User: A tyrosine sits among the helices at this site on the ribonucleoside-diphosphate reductase beta subunit from Actinomycetota. What does a 70-residue minibinder need there?

Target: MDSSTLSQIRDLDIDDVIAYLHTDLKKLPDYTALYQRYHRQRWNAFEIDFTQDVDDWRNRMTQEERDAFTAVSAGFHHGERQVEVELPVFMLGGSEESKMFLASQVEDEARHMVFFDRFYREVVDLPGQSVQELLDSSFGYISETFVGSFGLLAYLADDLRRDPEDPVRRVRYGTSYFLWIEGVLALTVMKVTLSFCRNRGLLPGYYTGFTASCRDEARHVQSGMRFLRDSVQEDPRLLLAIHDTLRAALTVSATTSRRIPLEPLGWDLAGLQQEMMRQLWMKLSDVGISLPPDLDSMVSAIRTRS

Starting binder: MFEELIEEIEKLLDEDIDPDDIAEILYALALFKRMYRSAKGNKRLKRRLRRLYKRLRKVLHKALKKFFKD

Computed backbone of the complex, before any changes:
């Protein structure tokens, strides 16, 4: 999984990349090892070739498929910018080794923004010449599910800024960002869009850049799950902070009047919910973090329904 | 001017917060951030928007407090 060229990344199966994320969740790598992986896995978003994507977008996709892709990409476009601004707040606490690694994660988020900026400008052809103008043009496409989760994150980041070393505030931020947003929401939506590209043989530039982004998320999620596991092991009372944050995240994600139109990409809402709960369950199970009975019953019911 | 939109947000803030309204408050915050960027060069509007943001955050804190026991 340490492919360093865009050609090698294009040949990766997204299902293998997602499985790779779960590799060693039971034996989480330390921050120095993750930082070394960042160097081996770094890729250049400016080198992605969108030439075929333009033709695919215009001539081989329905308007419904284009709308769904635009909606998904807008959520990630705004999400990457928000994390770039807010992750430094989390870095005000923690070990020097964690800060060293998290600096690489901030760079990852900026590079992912470049990828989405290029996709929107070159393939979707949205108006805007600056990063800010393009963010403004894409804003109207964002699902309320994304806005709710990132709004909760911004609230928790603001609270964390008041006392960046407070373990409760750090765990609340970490649960909302590393587990919920990156480990569940983002990963599930990446699977939806990248599986569509693979199964239809479309958008090879998008597939390459977003598959590379998904591989970067493996480092982010593994570092985050290490942080959560270590926090609960040091102070078991912090498990309540994880539980409370998950309840908030589920609540703000459940209500929406503007949804991603999933059906053109081969999914429905029930399937999306099932995959999100599977991702949540897998990560918590692999690191040995329990859920309270009410959440455990709900997660089990959703992820096992036929 | 953003006056009509600001009045809509203020109207939302004057009502009791329902758990189902949390998503709408968060959407209003996102829309507020867009208005703030669009107010570049207008110091009076930016100051009014910053004050409105503080009100939105207080309401959001009250609505989310049920999840976070400090």
């Amino acid at each position: 999984m340490d492919s360093s060229t865009l050609s090698q990344i294009r040949d990766l199966d997204i299902d293998d990349v997602i499985a790779y994320l779960h590799t060693d969740l039971k034996k989480l790598p330390d921050y120095t090892a993750l930082y070394q992986r960042y160097h081996r896995q770094r890729w250049n978003a400016f080198e992605i070739d969108f030439t075929q994507d333009v033709d695919d977008w215009r001539n081989r996709m329905t308007q419904e498929e284009r709308d769904a892709f635009t909606a998904v990409s807008a959520g990630f476009h705004h999400g990457e910018r928000q994390v770039e601004v807010e992750l430094p707040v989390f870095m005000l606490g923690g070990s020097e080794e964690s800060k060293m690694f998290l600096a690489s994660q901030v760079e990852d988020e900026a590079r992912h923004m470049v990828f989405f900026d290029r996709f929107y400008r070159e393939v979707v052809d949205l108006p805007g010449q600056s990063v800010q103008e393009l963010l403004d043009s894409s804003f109207g496409y964002i699902s309320e599910t994304f806005v709710g989760s990132f709004g909760l994150l911004a609230y928790l980041a603001d609270d964390l800024r008041r006392d960046p070393e407070d373990p409760v505030r750090r765990v609340r931020y970490g649960t909302s960002y590393f587990l919920w947003i990156e480990g569940v929401l983002a990963l599930t939506v990446m699977k939806v869009t990248l599986s569509f590209c693979r199964n239809r043989g479309l958008l090879p530039g998008y597939y390459t850049g977003f598959t590379a982004s998904c591989r970067d998320e493996a480092r982010h999620v593994q570092s985050g799950m290490r942080f959560l596991r270590d926090s609960v092991q040091e102070d078991p009372r912090l498990l309540l902070a994880i539980h409370d944050t998950l309840r908030a995240a589920l609540t703000v994600s459940a209500t929406t009047s503007r949804r991603i139109p999933l059906e053109p990409l081969g999914w429905d809402l029930a399937g999306l919910q099932q995959e999100m709960m599977r991702q949540l369950w897998m990560k918590l199970s692999d690191v040995g973090i329990s859920l309270p009975p009410d959440l455990d019953s709900m997660v089990s019911a959703i992820r096992t329904r036929s | 001017m953003f006056e009509e939109l600001i009045e809509e947000i203020e109207k939302l803030l004057d009502e009791d917060i329902d758990p189902d309204d949390i998503a709408e408050i968060l959407y209003a915050l996102a829309l507020f951030k867009r208005m703030y960027r669009s107010a570049k060069g207008n110091k009076r509007l930016k100051r009014r928007l910053r004050r409105l943001y503080k009100r939105l955050r207080k309401v959001l804190h009250k609505a989310l407090k049920k999840f976070f026991k400090d």

Advisor: That tyrosine, target Y155, meets binder helix 3, while binder helix 2 lies across target F139, V147, G148 and G151. Every structure and effect on binding here comes from computation, not experiment. Each mutant is built on and compared with the reference, the best design so far.

User: What happens with H to F at position 61, L to N at 64 and D to Q at 70?

Advisor: Binder H61 hydrogen-bonds to target Y155, L64 rests against target L152 and Y155, and D70 forms a salt bridge with target R172. The modelled interface deteriorates. No reliable pose emerges, possibly because polar partners are lost and an amide enters a greasy patch, but the changes cannot be separated.

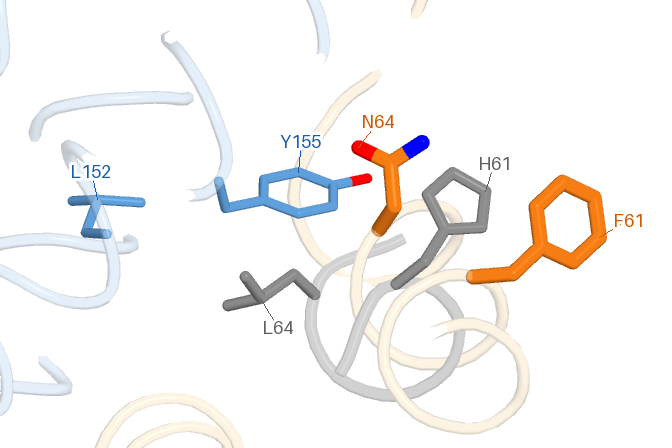
L to N at 64 and H to F at 61 beside target L152 and Y155, with old side chains gray, new ones orange and target residues blue. Each close-up shows one of several predicted models, with close polar atoms joined by dashes; only those that persist from model to model count as bonds in the text.

User: And L to F at position 31, R to Q at 37 and R to M at 57?

Advisor: Binder L31 touches target F139, and R37 has no steady partner. Binder R57 lies on target Y155 and pairs with D158, near the like-charged R162. Predicted binding is about the same. F31 adds target I142 and V147, Q37 grazes target R81 and Q132, and M57 touches target Y155 and D158. Losing an attraction and a repulsion together may even out.

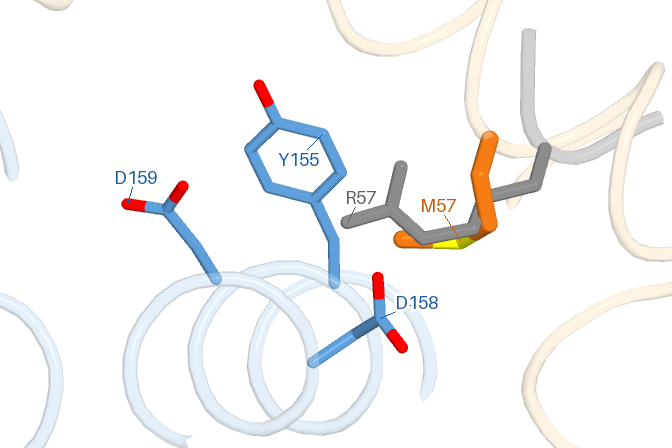
R to M at 57, with target Y155, D158 and D159.

User: What about L to F at position 31 alone, against target F139?

Advisor: The modelled interface holds level. The ring keeps that contact and reaches target H78 and I142, so there seems to be room for bulk but little reward.

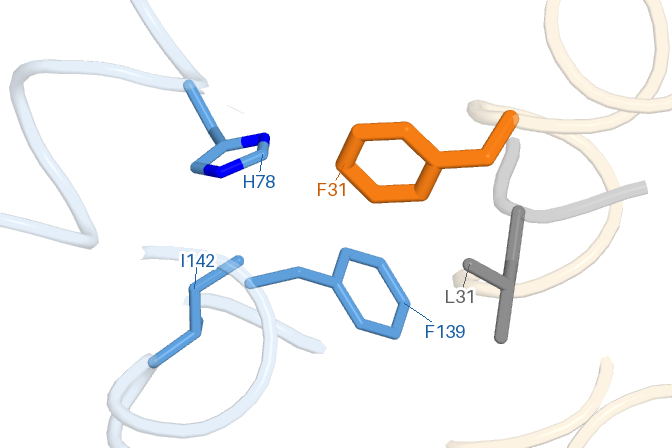
L to F at 31 near target H78, F139 and I142, with the old binder overlaid on the new pose.

User: How about L to F at position 26, R to K at 37 and F to N at 67?

Advisor: Binder L26 covers target G148, G151 and V252, R37 lacks a stable contact, and F67 lies on target R247, A248 and T251. This mutant is predicted to impair binding. It cannot be placed with confidence; crowding at 26 and loss of the ring at 67 are both plausible causes.

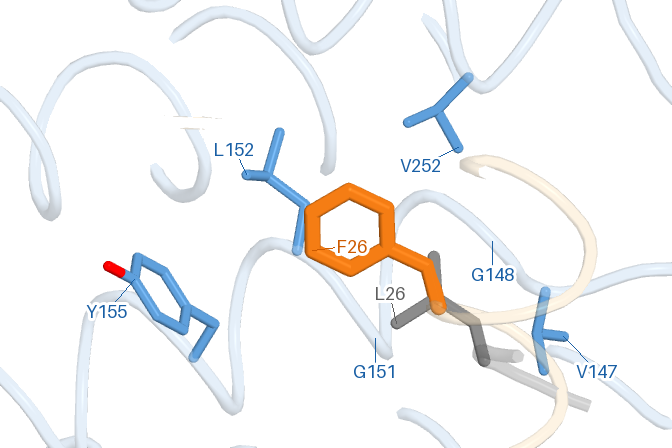
L to F at 26, with target G148, G151, V252 and their neighbors.

User: And just F to M at position 67, where the ring meets target R247, A248 and T251?

Advisor: The modelled interface deteriorates, leaving no dependable pose. Flexible methionine probably cannot replace a flat, rigid ring here.

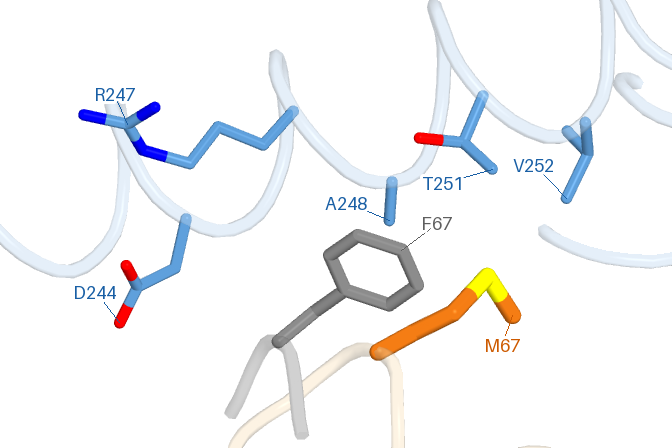
F to M at 67 among target R247, A248 and T251.

User: What does R to N at position 37 do, given that the arginine has no steady partner?

Advisor: Predicted binding hardly moves. N37 brushes target R81 and binder S38 gains a hydrogen bond to target Q132, apparently too little to matter.

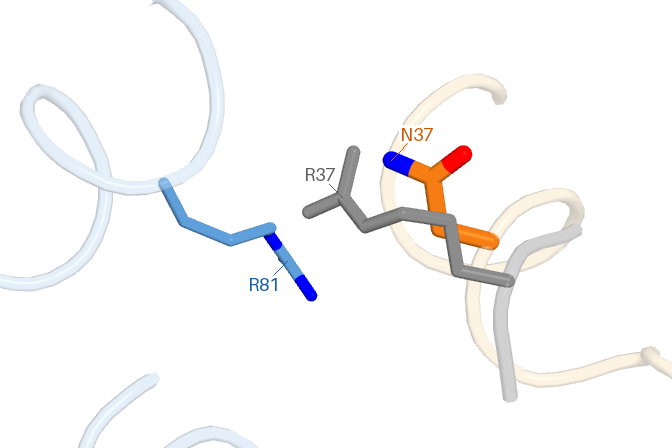
R to N at 37 near target R81, with the old binder overlaid on the new pose.

User: And Y to W at position 27, which touches target F139 and V147?

Advisor: The modelled interface is much the same. Tryptophan keeps only V147, suggesting that this position's contact with F139 is dispensable.

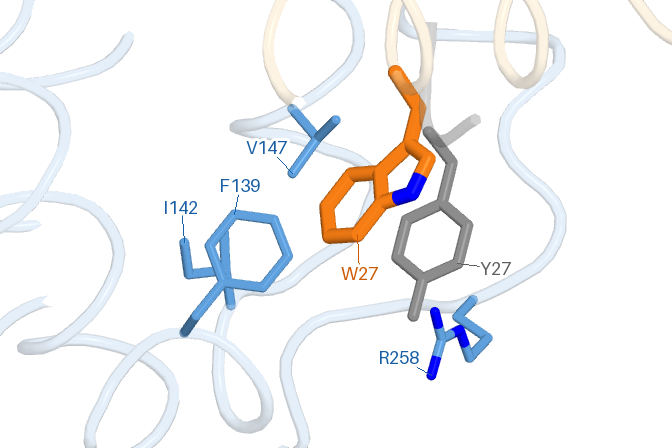
Y to W at 27, with target F139, I142, V147 and R258.

User: What about F to Y at position 67, on target R247, A248 and T251?

Advisor: Binding is predicted to stay about level. Tyrosine keeps those contacts and hydrogen-bonds to T251. Set beside methionine, this suggests that the ring is what counts.

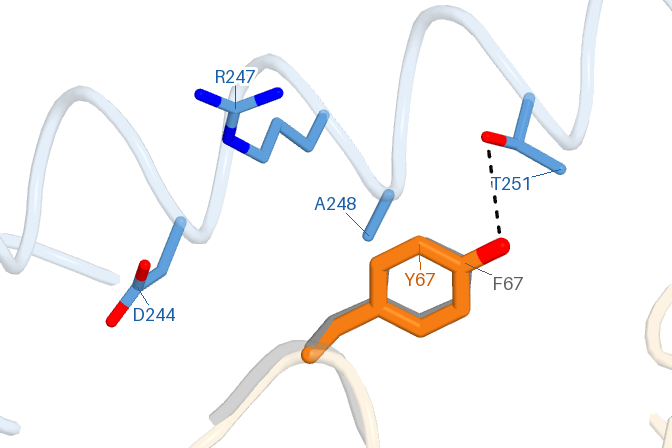
F to Y at 67, with target D244, R247, A248 and T251.

User: And D to P at position 20, which just grazes target T255?

Advisor: It makes little difference to the modelled interface. Proline finds no lasting contact, and binder Y27 leaves target F139. Proline is often tolerated near the start of a helix, as it seems to be here.

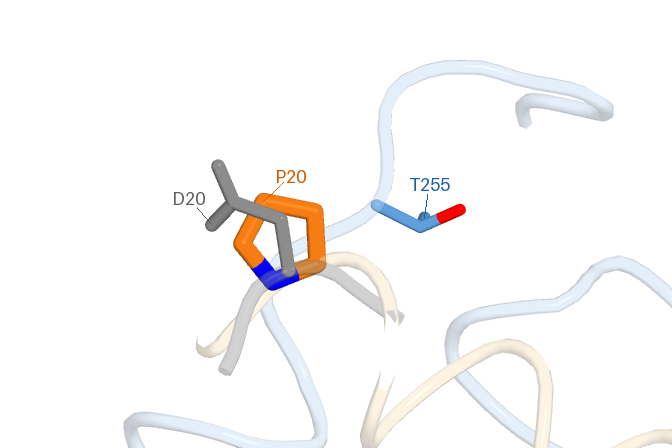
D to P at 20 near target T255.

User: How does R to L at position 37 fare, replacing the unpartnered arginine?

Advisor: The modelled interface improves, and this mutant becomes the reference. L37 lies against target R81 and makes a backbone hydrogen bond with it. Binder F2 and L5 replace Y27 on target F139, and binder L29 reaches target G151. Leucine probably suits the hydrocarbon stem of R81 better than polar or positive side chains do.

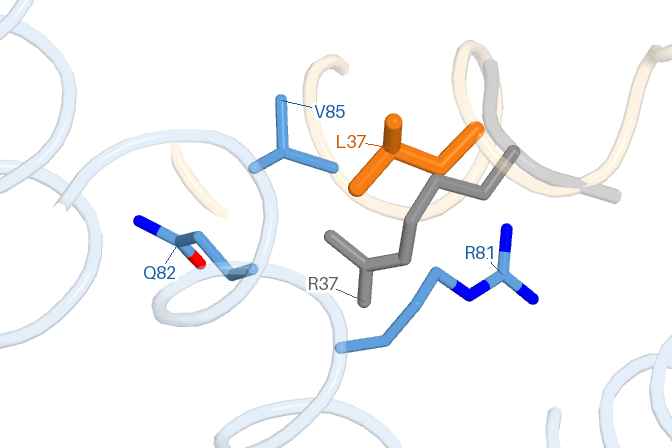
R to L at 37 near target R81, Q82 and V85, with the old binder overlaid on the new pose.

User: And L to I at position 31, which now only skims target F139 and V147?

Advisor: Predicted binding is essentially unchanged. I31 settles on target F139, while binder L29 and L37 add target A154 and V85, respectively. Position 31 seems to accept various hydrophobic shapes.

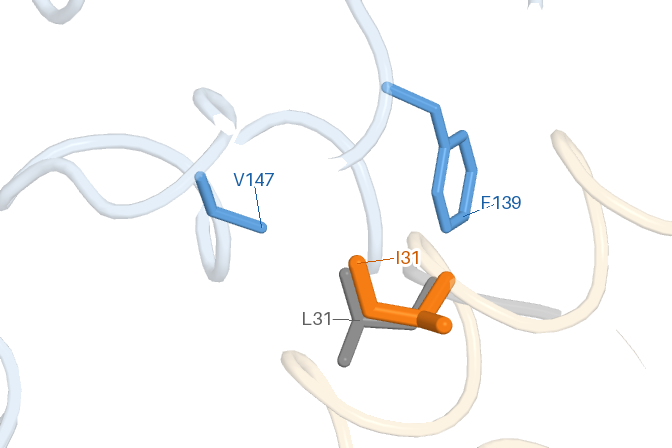
L to I at 31, with target F139 and V147.

User: What about A to S at position 30, which sits against target V147?

Advisor: This change is predicted to impair binding. Serine still touches V147, but target R258 loses its salt bridge with binder E24 and its contact with binder Y27. A hydroxyl is probably costly to bury on this nonpolar surface.

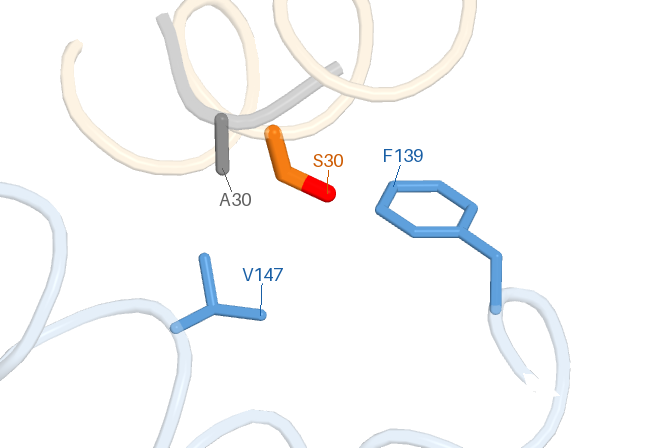
A to S at 30 near target F139 and V147, with the old binder overlaid on the new pose.

User: And L to V at position 26, Y to I at 27 and F to M at 68?

Advisor: Binder L26 now touches target G148, G151 and L152, and Y27 touches target V147 and R258. Binder F68 nestles among target L152, L156, R172, D244, T245 and A248. The modelled interface deteriorates. V26 adds target V252, but I27 loses target R258, as does binder E24, and M68 loses target L152 and A248. Removing the rings may be the cost, though no change is isolated.

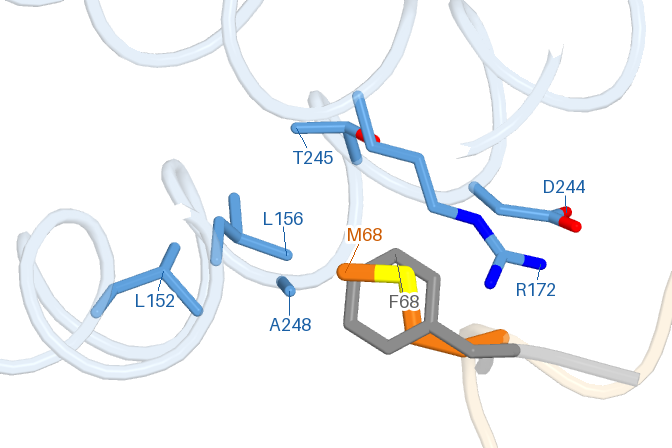
F to M at 68, with target L152, L156, R172, D244, T245 and A248.

User: What follows from L to Y at position 29, L to F at 60 and F to Y at 68?

Advisor: Binder L29 touches target G151 and Y155, binder L60 also meets Y155, and F68 occupies the pocket just described. Together the changes are predicted to impair binding. Y29 hydrogen-bonds to target D158, F60 stays on target Y155, and Y68 hydrogen-bonds to target T245 but loses L152 and A248. Binder E24 and Y27 also leave target R258. The new polar bonds may not repay the lost packing.

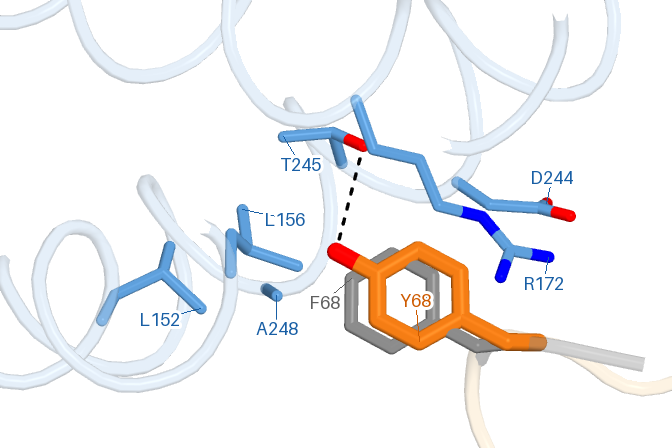
F to Y at 68, with target L152, L156, R172, D244, T245 and A248.

User: And L to A at position 26, over target G148, G151 and L152?

Advisor: The modelled interface improves greatly, making this the reference. A26 touches target G148 and V252. On binder helix 3, R57 hydrogen-bonds to the backbone of target Y155, H61 presses against that tyrosine, and L64 reaches target L152. Some contacts go, including the salt bridge from binder R57 to target D159. Glycines allow a close approach, so a short side chain opposite them probably lets both helices settle. Valine is also smaller than leucine, but it is branched and comes with other changes in its mutant.

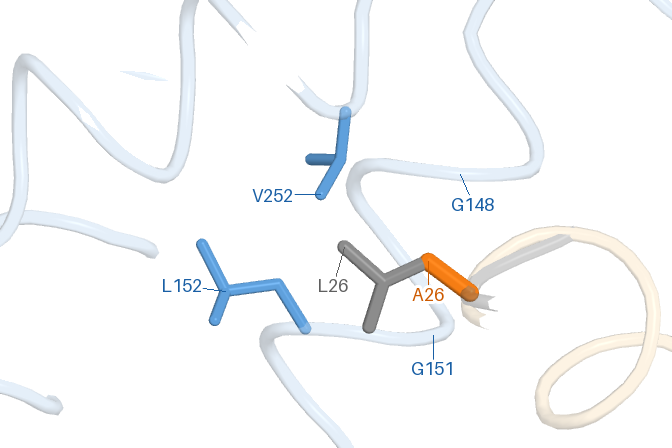
L to A at 26, with target G148, G151, L152 and V252.

User: What about P to D at position 19, R to H at 34 and F to Y at 67?

Advisor: Binder P19 has no steady contact, R34 touches target H78, and F67 rests on target R247, A248 and T251. The combination is predicted to improve binding and becomes the reference. D19 meets target T251, and Y67 hydrogen-bonds to it. H34 fits against target H78, Q82 and F139, with a backbone hydrogen bond to R81, while binder S38 bonds to target Q132. Y67 alone is neutral in the starting design, which hints at the other changes without singling either out.

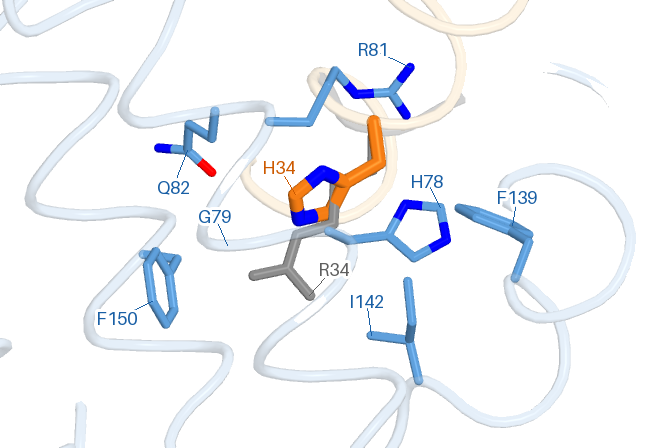
R to H at 34 among target H78, R81, Q82 and F139.

User: And K to R at position 11, R to K at 57 and K to P at 69?

Advisor: Neither binder K11 nor K69 has a steady partner. Binder R57 lies on target Y155, bonds to its backbone and pairs with target D158. The modelled interface deteriorates sharply. K57 keeps the salt bridge but loses Y155, binder Y53 leaves D158, and R11 and P69 stay unengaged. Lysine probably cannot mimic arginine's broad, hydrogen-bonding tip, though proline could also disturb neighboring binder F68.

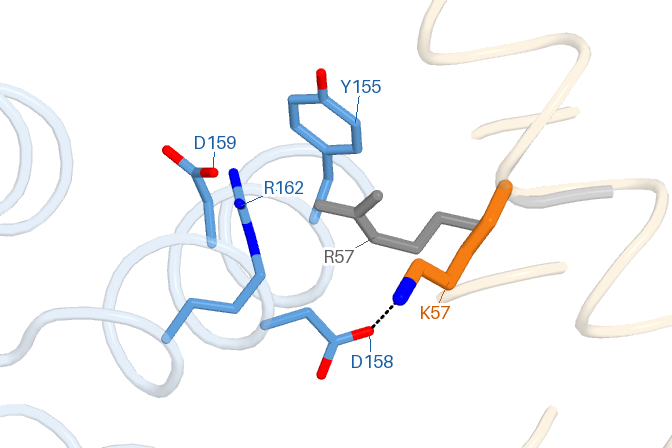
R to K at 57, with target Y155, D158, D159 and R162.

User: Which design comes out best?

Advisor: The one carrying D19, A26, H34, L37 and Y67. Its interface is confidently modelled, and these changes together are predicted to improve binding greatly over the start.

Final binder: MFEELIEEIEKLLDEDIDDDDIAEIAYALALFKHMYLSAKGNKRLKRRLRRLYKRLRKVLHKALKKYFKD

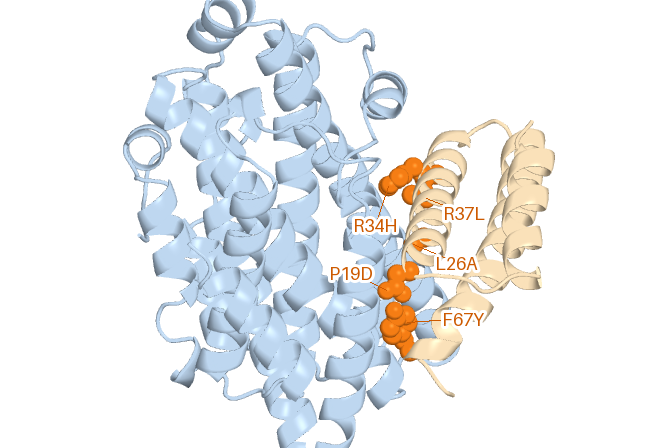
The whole final complex, with the target pale blue, the binder pale orange and side chains that differ from the start as orange spheres.

User: So what does this target want from a binder?

Advisor: On binder helix 2, the predictions favor small nonpolar residues at 26 and 30, facing target G148 and V147, and leucine at 37 against target R81. Binder E24 and Y27 hold target R258, contacts that several poorer mutants lose. Position 31 tolerates different hydrophobic side chains, while D19 and H34 are supported only as part of a combination.

On and just after binder helix 3, they favor R57, L60, H61 and L64 around target Y155, an aromatic ring at 67 over target R247 and A248, and phenylalanine at 68 in the pocket by target L156 and T245.

They argue against bulk at binder position 26, serine at 30 and methionine at 67. Less certainly, since those changes come in groups, they also disfavor lysine at 57 and methionine or tyrosine at 68.